Biochemist: Our target is a flavin reductase from Micromonospora, an enzyme of the class that reduces flavins using NADH or NADPH. The chain we have may be only one domain of it. The binder is a nanobody, and both chains are numbered sequentially from their first residue, so the nanobody numbers follow no antibody scheme.
Target: MVPADDRRRGACGRTAAPLMPHANPHLPVRPIWLCRACGHPWPCGAARLTLLVEYRGNRTALLIYLATLKEEAAAQLTELTPATPPVNLTDRFLAWARARG
Starting nanobody: QVQLQESGGGLVQAGGSLRLSCAASGRTFSILLVGWFRQAPGKEREFVAAVLWSGGNTYNADSVKGRFTISRDNAKNTVSLQMNSLKPEDTAVYYCAAILLETGPYEGWDYWGQGTQVTVSS

Predicted starting complex, target first:
């Protein structure tokens, strides 16, 4: 299992020059699950690209990790809006990682 | 329907302070979140801060933590962004945005203001 507390390493460890100290990493803001850099629903476009590159050749590990995050997000988002539970979280968290284009 | 209008932008010297306001009107009881974003010329729009409409929890981008404070005034349907210790790199158009309870934070921000310019001179 990929440790949840190592998101910074996951986001930074894959580029040829990952040490850009003034760049804002595209990580989720809990419990609202929006990107702390761009404010779009996480995983945002930049986060998706980073994850696809980081998990190149290991699509199964990526899907397991994202499924874990989806379960956490579902619980937290349901608490925020209990009358309107989250929909399409499978599409948001997983569909783009399964799709090859 | 929700309408958002920013105010309070302007020209300020580095080290100074400025307070932005976002007035919400329409179906404001439907708001889940209000947030501030900024976009400098040639850069992508970036998140600055957000506040839960109910309960008042706040979230800040790392780049402004400790310098900017978002707050909400329930009685006036306004959200404010207090910006202290301003730097030239804070120069941008600042936008207010809202997410509704009925849509949740699933598809992005539902409503946007038109923006207010903040210019920080050195």
């Amino acid at each position: 299992m990929v440790p949840a507390d190592d998101r910074r390493r996951g986001a930074c460890g894959r580029t040829a020059a990952p040490l850009m100290p003034h760049a804002n990493p595209h990580l989720p803001v809990r419990p609202i699950w929006l990107c702390r850099a761009c404010g779009h629903p996480w995983p945002c476009g930049a986060a998706r690209l980073t994850l696809l590159v980081e998990y190149r050749g290991n699509r199964t590990a990526l899907l397991i990790y994202l499924a874990t995050l989806k379960e956490e997000a579902a619980a937290q988002l349901t608490e925020l809006t209990p009358a309107t539970p989250p929909v399409n979280l499978t599409d948001r968290f997983l569909a783009w990682a399964r799709a090859r284009g | 329907q929700v309408q958002l209008q920013e105010s309070g932008g302007g020209l300020v010297q580095a080290g100074g302070s400025l307070r932005l306001s976002c007035a919400a009107s329409g179906r404001t009881f439907s708001i889940l979140l209000v947030g501030w974003f900024r976009q400098a010329p040639g850069k992508e729009r970036e998140f600055v801060a957000a506040v839960l409409w109910s309960g008042g929890n706040t979230y800040n981008a790392d780049s402004v933590k400790g310098r900017f404070t978002i707050s909400r005034d329930n009685a006036k349907n306004t959200v404010s962004l207090q910006m202290n210790s301003l730097k030239p790199e804070d120069t941008a158009v600042y936008y207010c945005a809202a997410i509704l309870l009925e849509t949740g934070p699933y598809e992005g921000w539902d409503y946007w203001g038109q923006g207010t310019q903040v210019t920080v001179s050195s």
Where on the target does the nanobody sit?

Structural biologist: Mostly on a loop running from Val29 to Pro41, plus a neighbouring patch with Leu77, Leu80, Thr81, Thr84 and Arg92. The surface is largely greasy, with Val29, Pro31, Ile32 and Leu34 exposed, but Arg36 adds a positive charge. On the nanobody, Leu32 and Leu33 of CDR1, Leu52 and Tyr59 of CDR2, and Leu101, Pro105, Tyr106 and Trp109 of CDR3 all make contact. Framework residues join in: Phe37 and Phe47 lie along the target loop, and Asp62 forms a salt bridge with target Arg36. All the structures and binding effects we discuss are computed, taken from how a structure prediction model scores the interface, and none is measured. Whether any of these designs truly binds is unknown.

Biochemist: The starting design is the first incumbent, then. Step one is E107K, in CDR3. What does swapping that acid for a base do?

Structural biologist: It scores below the incumbent, which stays in place. Glu107 only grazes target Pro41, and Lys107 does the same. The charge reverses, but the contacts don't show why that should matter.

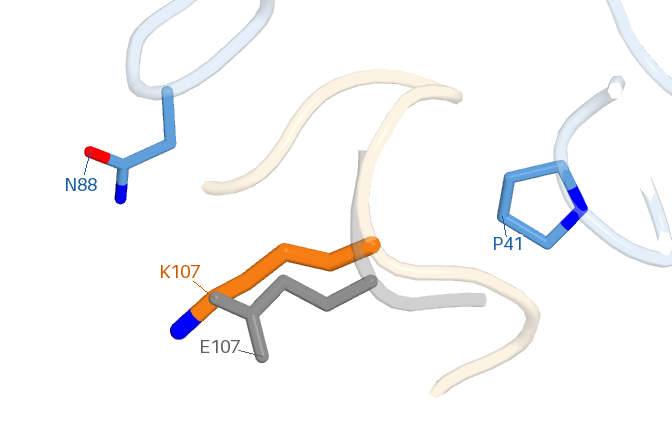
E107K in close-up, with the old side chain in gray, the new one in orange, and target residues Pro41 and Asn88 in blue. Throughout, dashed lines are the polar contacts of just the one model drawn; the text follows the consensus of the predictions, so the two can differ.

Biochemist: Next is Y59F, in CDR2. It removes only a hydroxyl.

Structural biologist: The prediction hardly moves, so the incumbent is kept. Tyr59 lies against target Val29, Pro31 and Ile32, and Phe59 covers the same three. The likely reason is that the aromatic ring does the work here, since the hydroxyl has no listed partner on the target.

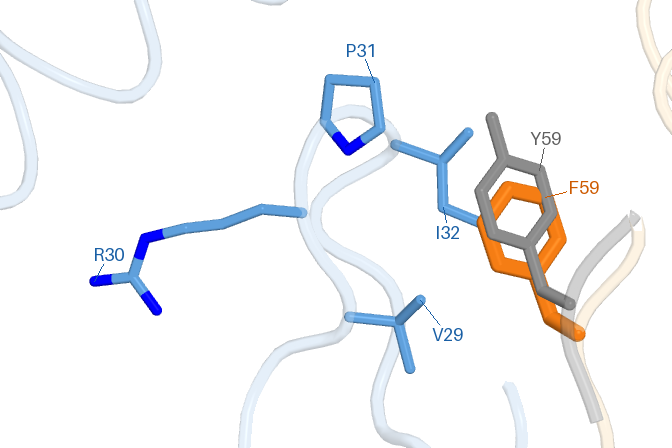
Y59F in close-up, with target residues Val29, Arg30, Pro31 and Ile32.

Biochemist: The third step is L33N, in CDR1, which puts a polar amide where there was a greasy side chain.

Structural biologist: That one is predicted to bind far more weakly, and the incumbent stands. Leu33 rests against target Ile32. With Asn33, the model no longer settles on a dependable placement, so there are no new contacts to read. A polar side chain facing a greasy isoleucine is a plausible cause.

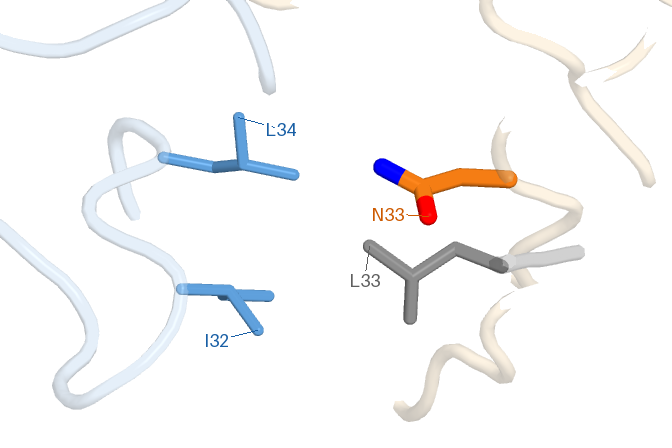
L33N in close-up, with target residues Ile32 and Leu34.

Biochemist: Y106I comes next, at the tip of CDR3. What becomes of the tyrosine's contacts?

Structural biologist: The score is about level with the incumbent, so nothing is carried forward. Tyr106 touches target Leu77 and Pro86 and hydrogen-bonds to Thr81. Ile106 keeps only Pro86. Losing those contacts at so little predicted cost suggests that they contribute little.

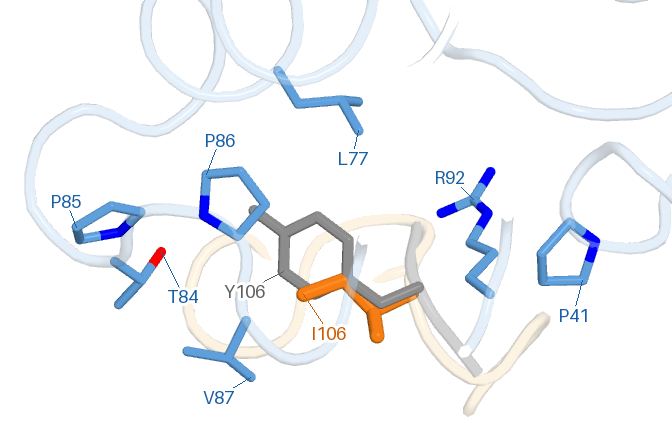
Y106I in close-up, with target residues Pro41, Leu77, Thr84, Pro85, Pro86, Val87 and Arg92.

Biochemist: One residue earlier in CDR3 there is P105W, a much larger side chain.

Structural biologist: It also comes out roughly even, and the incumbent remains. Pro105 sits against target Leu34, and its backbone hydrogen-bonds to Arg92. Trp105 reaches Ile32, Leu77 and Pro86 instead, and the whole pose shifts. Binder Tyr106 gains Asn88 and Trp109 gains His40, while Leu32 loses Thr81 and Trp109 loses Leu34. The gains and losses may simply offset each other.

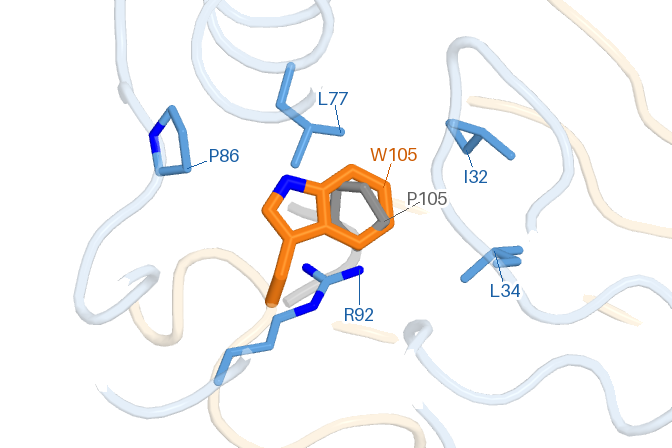
P105W in close-up, with target residues Ile32, Leu34, Leu77, Pro86 and Arg92.

Biochemist: The following step changes two aromatic residues at once, Y59L + W109L, in CDR2 and CDR3.

Structural biologist: The pair scores far below the incumbent and is dropped. Tyr59 has its three contacts on the target loop, while Trp109 lies on target Leu34 and its side chain hydrogen-bonds to the backbone of Gly39. With both leucines in, the predicted placement is no longer reliable. Leucine is greasy but lacks the flat ring, which may be the problem, though the two mutations can't be separated here.

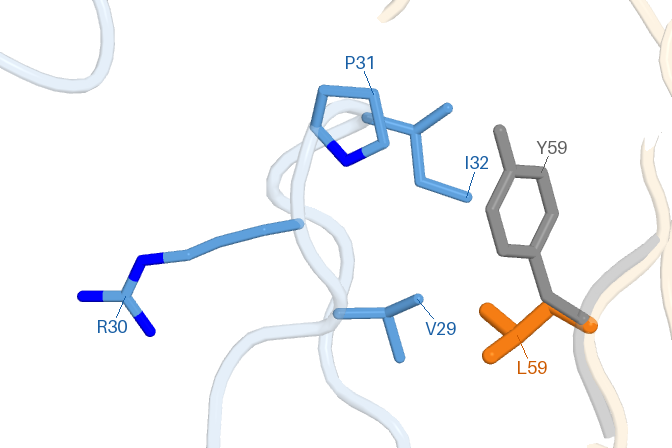
Y59L in close-up, with the variant laid onto the earlier design's pose and target residues Val29, Arg30, Pro31 and Ile32 drawn.

Biochemist: Position 59 again, this time as Y59W, which is aromatic but bigger.

Structural biologist: This variant is expected to bind more weakly than the incumbent, which holds. Trp59 still meets target Val29 and Ile32 but loses Pro31, and nearby binder Leu33 lets go of Ile32. The larger ring system probably fits less well in the space that tyrosine or phenylalanine fills.

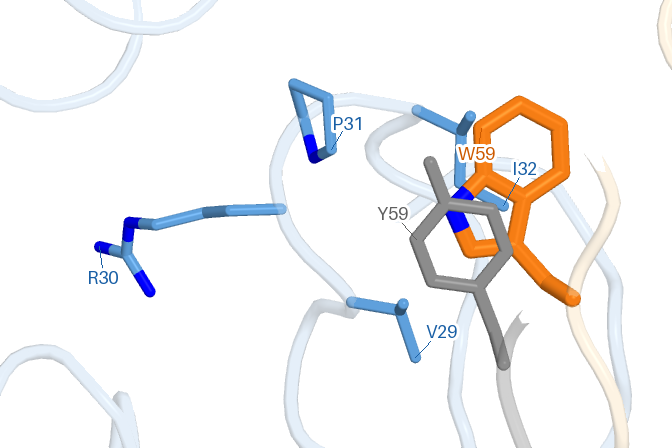
Y59W in close-up, with target residues Val29, Arg30, Pro31 and Ile32.

Biochemist: G55T is also in CDR2. What does Gly55 touch?

Structural biologist: Nothing steady on the target, and neither does Thr55, yet the mutation scores above the incumbent and replaces it. The contacts don't explain the gain. Threonine is less flexible than glycine, so a steadier CDR2 loop is one possibility, but only a guess.

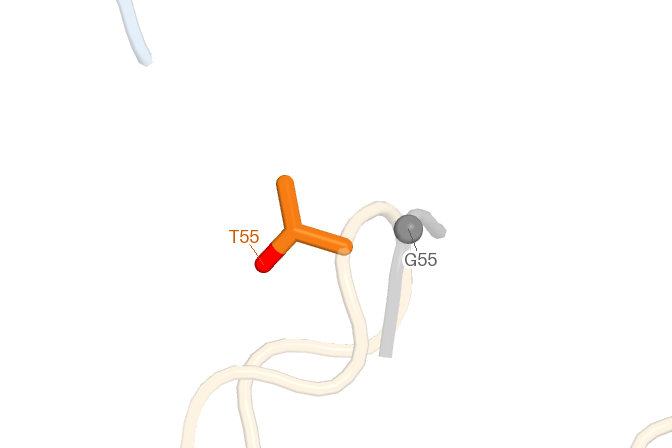
G55T in close-up, with no target residue near enough to be drawn.

Biochemist: So Thr55 is now in the incumbent. On top of it comes a double step, Y59D + Y106F.

Structural biologist: Predicted binding falls sharply, and the incumbent is unchanged. Before the step, Tyr59 covers its usual three residues, and Tyr106 touches target Leu77 and Pro86, with hydrogen bonds to Thr81 and to the backbone of Thr84. Afterwards neither new side chain has a trustworthy position. A charged aspartate would sit poorly against Val29, Pro31 and Ile32, but the pair was only tried together, so the blame can't be assigned.

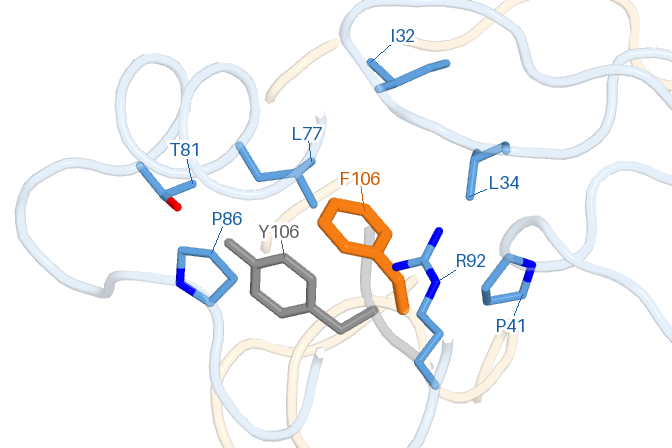
Y106F in close-up, with target residues Ile32, Leu34, Pro41, Leu77, Thr81, Pro86 and Arg92.

Biochemist: Then Y106G, which takes that side chain away altogether.

Structural biologist: It is predicted to bind more tightly than the incumbent and takes over, despite giving up every contact Tyr106 made. Gly106 merely brushes target Pro41 and Arg92. The contact list alone would not lead you to expect this. Perhaps a small, flexible residue lets CDR3 settle more easily.

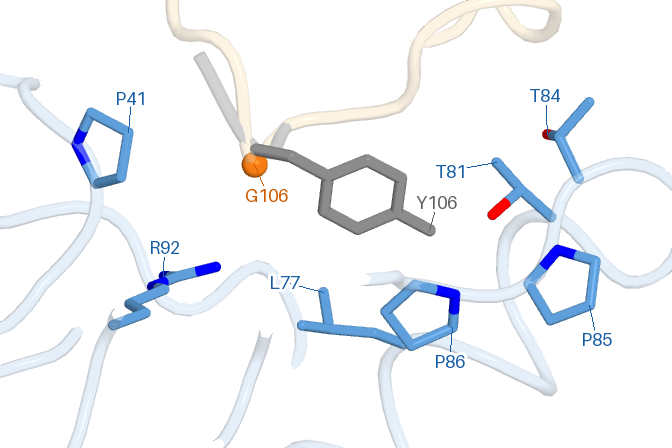
Y106G in close-up, with target residues Pro41, Leu77, Thr81, Thr84, Pro85, Pro86 and Arg92.

Biochemist: With Thr55 and Gly106 both in place, the next is P105Y.

Structural biologist: That lands far below the incumbent, which stays. Pro105 now rests on target Leu34 and Leu77. Tyr105 keeps both and adds Pro41 and Arg92, so it touches more of the target. However, binder Phe47 loses its backbone-to-backbone hydrogen bond with target Ala37. The bulkier side chain may be disturbing the framework's hold on the loop.

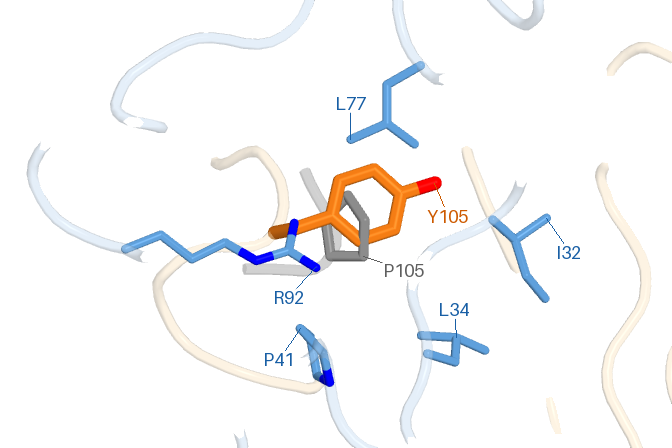
P105Y in close-up, with the old binder laid onto the new pose and target residues Ile32, Leu34, Pro41, Leu77 and Arg92 drawn.

Biochemist: G108D is a little further along CDR3. Does the new acid find a partner?

Structural biologist: It does, a hydrogen bond to target His40, but the design still scores far worse and is not kept. Gly108 had only a light touch on Pro41. As the pose shifts, Leu33 gains Leu34, Phe37 gains His40 and Leu101 gains Thr81. Against that, Phe47 loses Arg36 and its backbone bond with Ala37, and Tyr59 loses Pro31. The new bond apparently doesn't make up for the contacts it displaces.

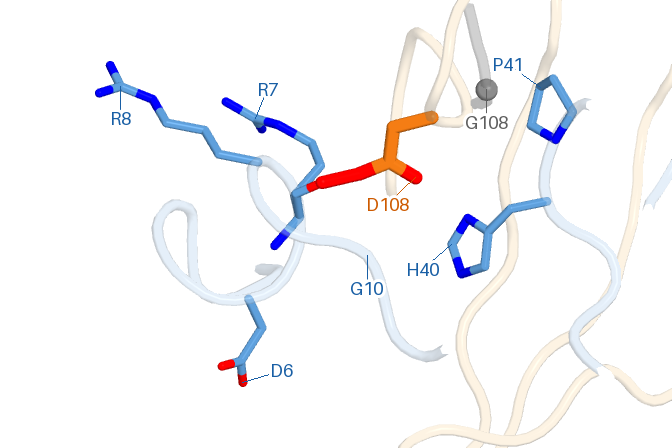
G108D in close-up, with the old binder laid onto the new pose and target residues Asp6, Arg7, Arg8, Gly10, His40 and Pro41 drawn.

Biochemist: Back to position 107 with E107I, now beside Gly106.

Structural biologist: There is no real change, and the incumbent carries on. Glu107 and Ile107 both have just a glancing contact with target Pro41, so there is little for the swap to alter.

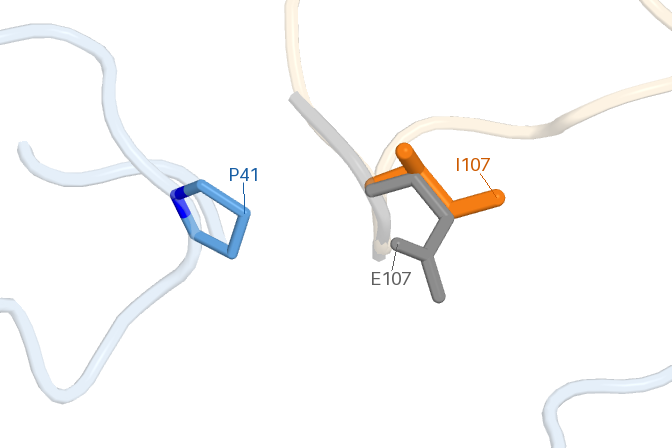
E107I in close-up, with target residue Pro41.

Biochemist: Lysine returns at that position together with a CDR2 change: S54N + E107K.

Structural biologist: Together they score above the incumbent and become part of it. Neither Ser54 nor Asn54 has a steady target contact, and Lys107 grazes Pro41 just as Glu107 did, so the contacts offer no reason. E107K alone scored worse in the starting design, but Tyr106 was its neighbour then. The gain may come from Asn54, from the new surroundings or from the combination.

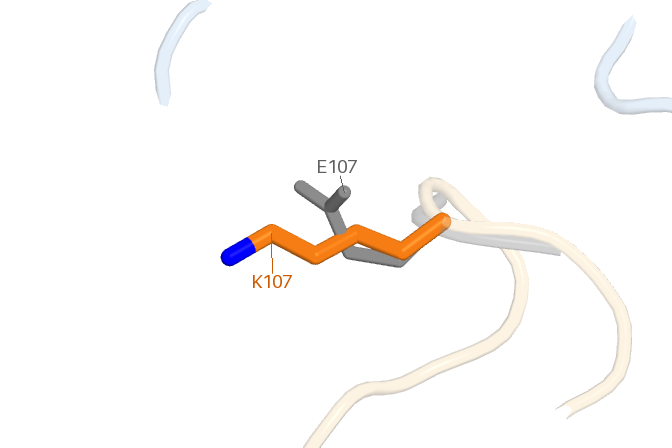
E107K in close-up, with no target residue near enough to be drawn.

Biochemist: The incumbent now has Asn54, Thr55, Gly106 and Lys107. The next step is G106Y + K107S.

Structural biologist: The prediction drops a long way, so both are rejected. Tyr106 recovers target Leu77, Pro86 and the hydrogen bond to Thr81, while Ser107 still only skims Pro41. Recovering those contacts doesn't rescue the score, which agrees with the gain from Y106G. The share due to losing Lys107 is unknown.

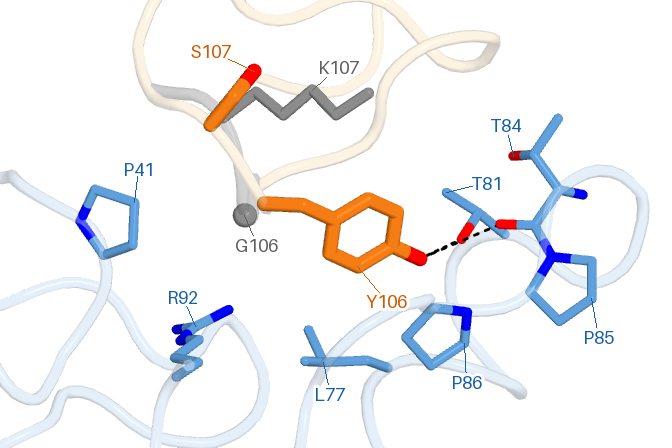
G106Y + K107S in close-up, with target residues Pro41, Leu77, Thr81, Thr84, Pro85, Pro86 and Arg92.

Biochemist: In CDR1 there is L32H, a polar ring in place of leucine.

Structural biologist: It is predicted to bind much more weakly, and the incumbent stays. His32 still lies against target Thr81, as Leu32 did. The losses are next door, where Leu33 comes away from Ile32 and Pro105 from Leu34. Histidine's polarity may suit this greasy neighbourhood badly.

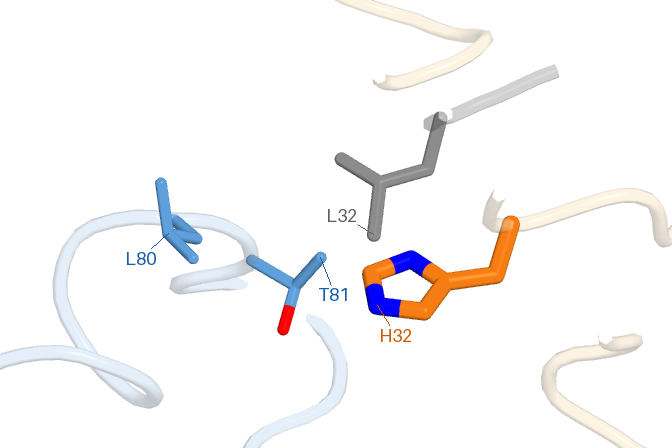
L32H in close-up, with target residues Leu80 and Thr81.

Biochemist: E102Q, in CDR3, keeps nearly the same shape but removes the charge.

Structural biologist: The variant scores below the incumbent and goes no further. Both side chains only skim target Thr84, so the contacts don't account for the drop. The lost negative charge is the obvious difference, but its role is unclear.

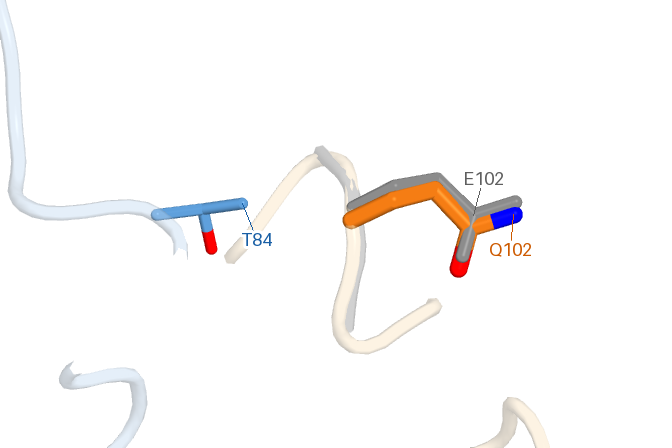
E102Q in close-up, with target residue Thr84.

Biochemist: Then L33I + Y59I, which puts isoleucine in both CDR1 and CDR2.

Structural biologist: This falls far short of the incumbent, which is retained. Ile33 has only light contact with target Ile32 and Leu34, and Ile59 keeps Val29 but loses Pro31 and Ile32. Leu32 gains Leu80, while Leu52 loses it, and Phe47 loses its backbone bond with Ala37. Isoleucine can't replace the tyrosine's broad ring, which probably contributes, though the two changes aren't separated.

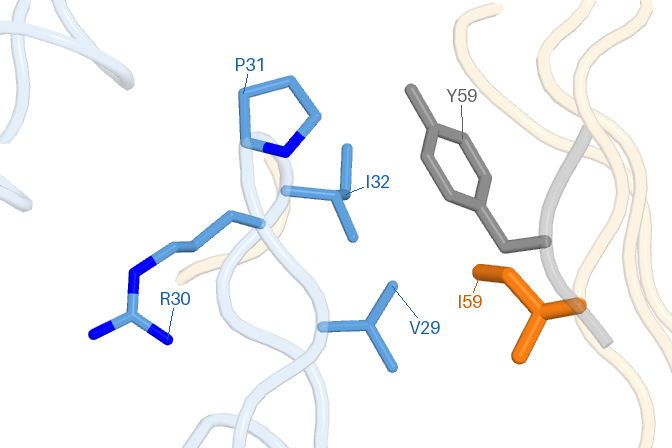
Y59I in close-up, with target residues Val29, Arg30, Pro31 and Ile32.

Biochemist: That was the last step. Which design stands at the end?

Structural biologist: The one carrying S54N, G55T, Y106G and E107K. It is predicted to bind far more tightly than the starting nanobody, with a confidently modelled interface.
Final nanobody: QVQLQESGGGLVQAGGSLRLSCAASGRTFSILLVGWFRQAPGKEREFVAAVLWNTGNTYNADSVKGRFTISRDNAKNTVSLQMNSLKPEDTAVYYCAAILLETGPGKGWDYWGQGTQVTVSS

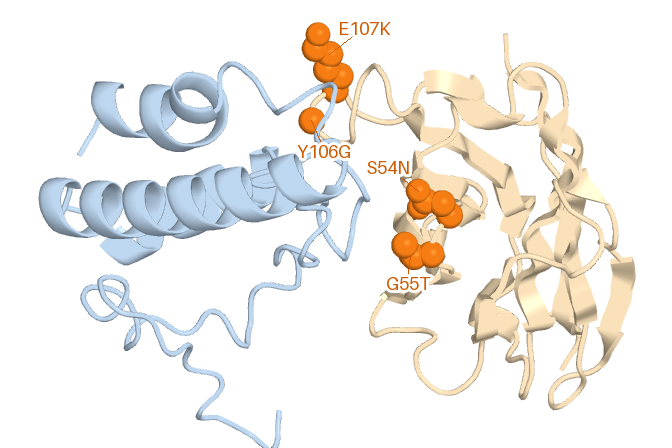
The whole final complex, with the target in pale blue, the binder in pale orange, and the side chains that differ from the start shown as orange spheres.

Biochemist: So what does this target want from a binder?

Structural biologist: The predictions favor a greasy, well-fitted surface against the target's Val29 to Leu34 stretch. Binder position 59 wants a single aromatic ring: tyrosine and phenylalanine score alike, tryptophan is worse, and leucine, isoleucine and aspartate all appear in pairs that fail badly. Leucine is favored at 32 and 33, where His32 and Asn33 each cost a lot. Proline at 105 is the safe choice, since tryptophan merely matched it in the starting design and tyrosine did much worse later. Trp109 looks valuable, but it was only changed alongside Tyr59.

The rest of the hold comes from Phe37, Phe47, Leu52, Leu101 and Asp62, whose salt bridge answers target Arg36. None of these was mutated, so their importance is inferred from their contacts.

Biochemist: And the positions that hardly touch the target?

Structural biologist: They still count. The predictions favor threonine at 55 and glycine at 106, and they favor Asn54 with Lys107 as a pair, though lysine alone did worse beside Tyr106. Glycine is preferred to aspartate at 108, and glutamate to glutamine at 102. What to avoid is polar or charged side chains against the greasy stretch, and bulk or charge in CDR3 that adds contacts while loosening Phe47's grip on the loop. A longer contact list is not by itself a better predicted binder.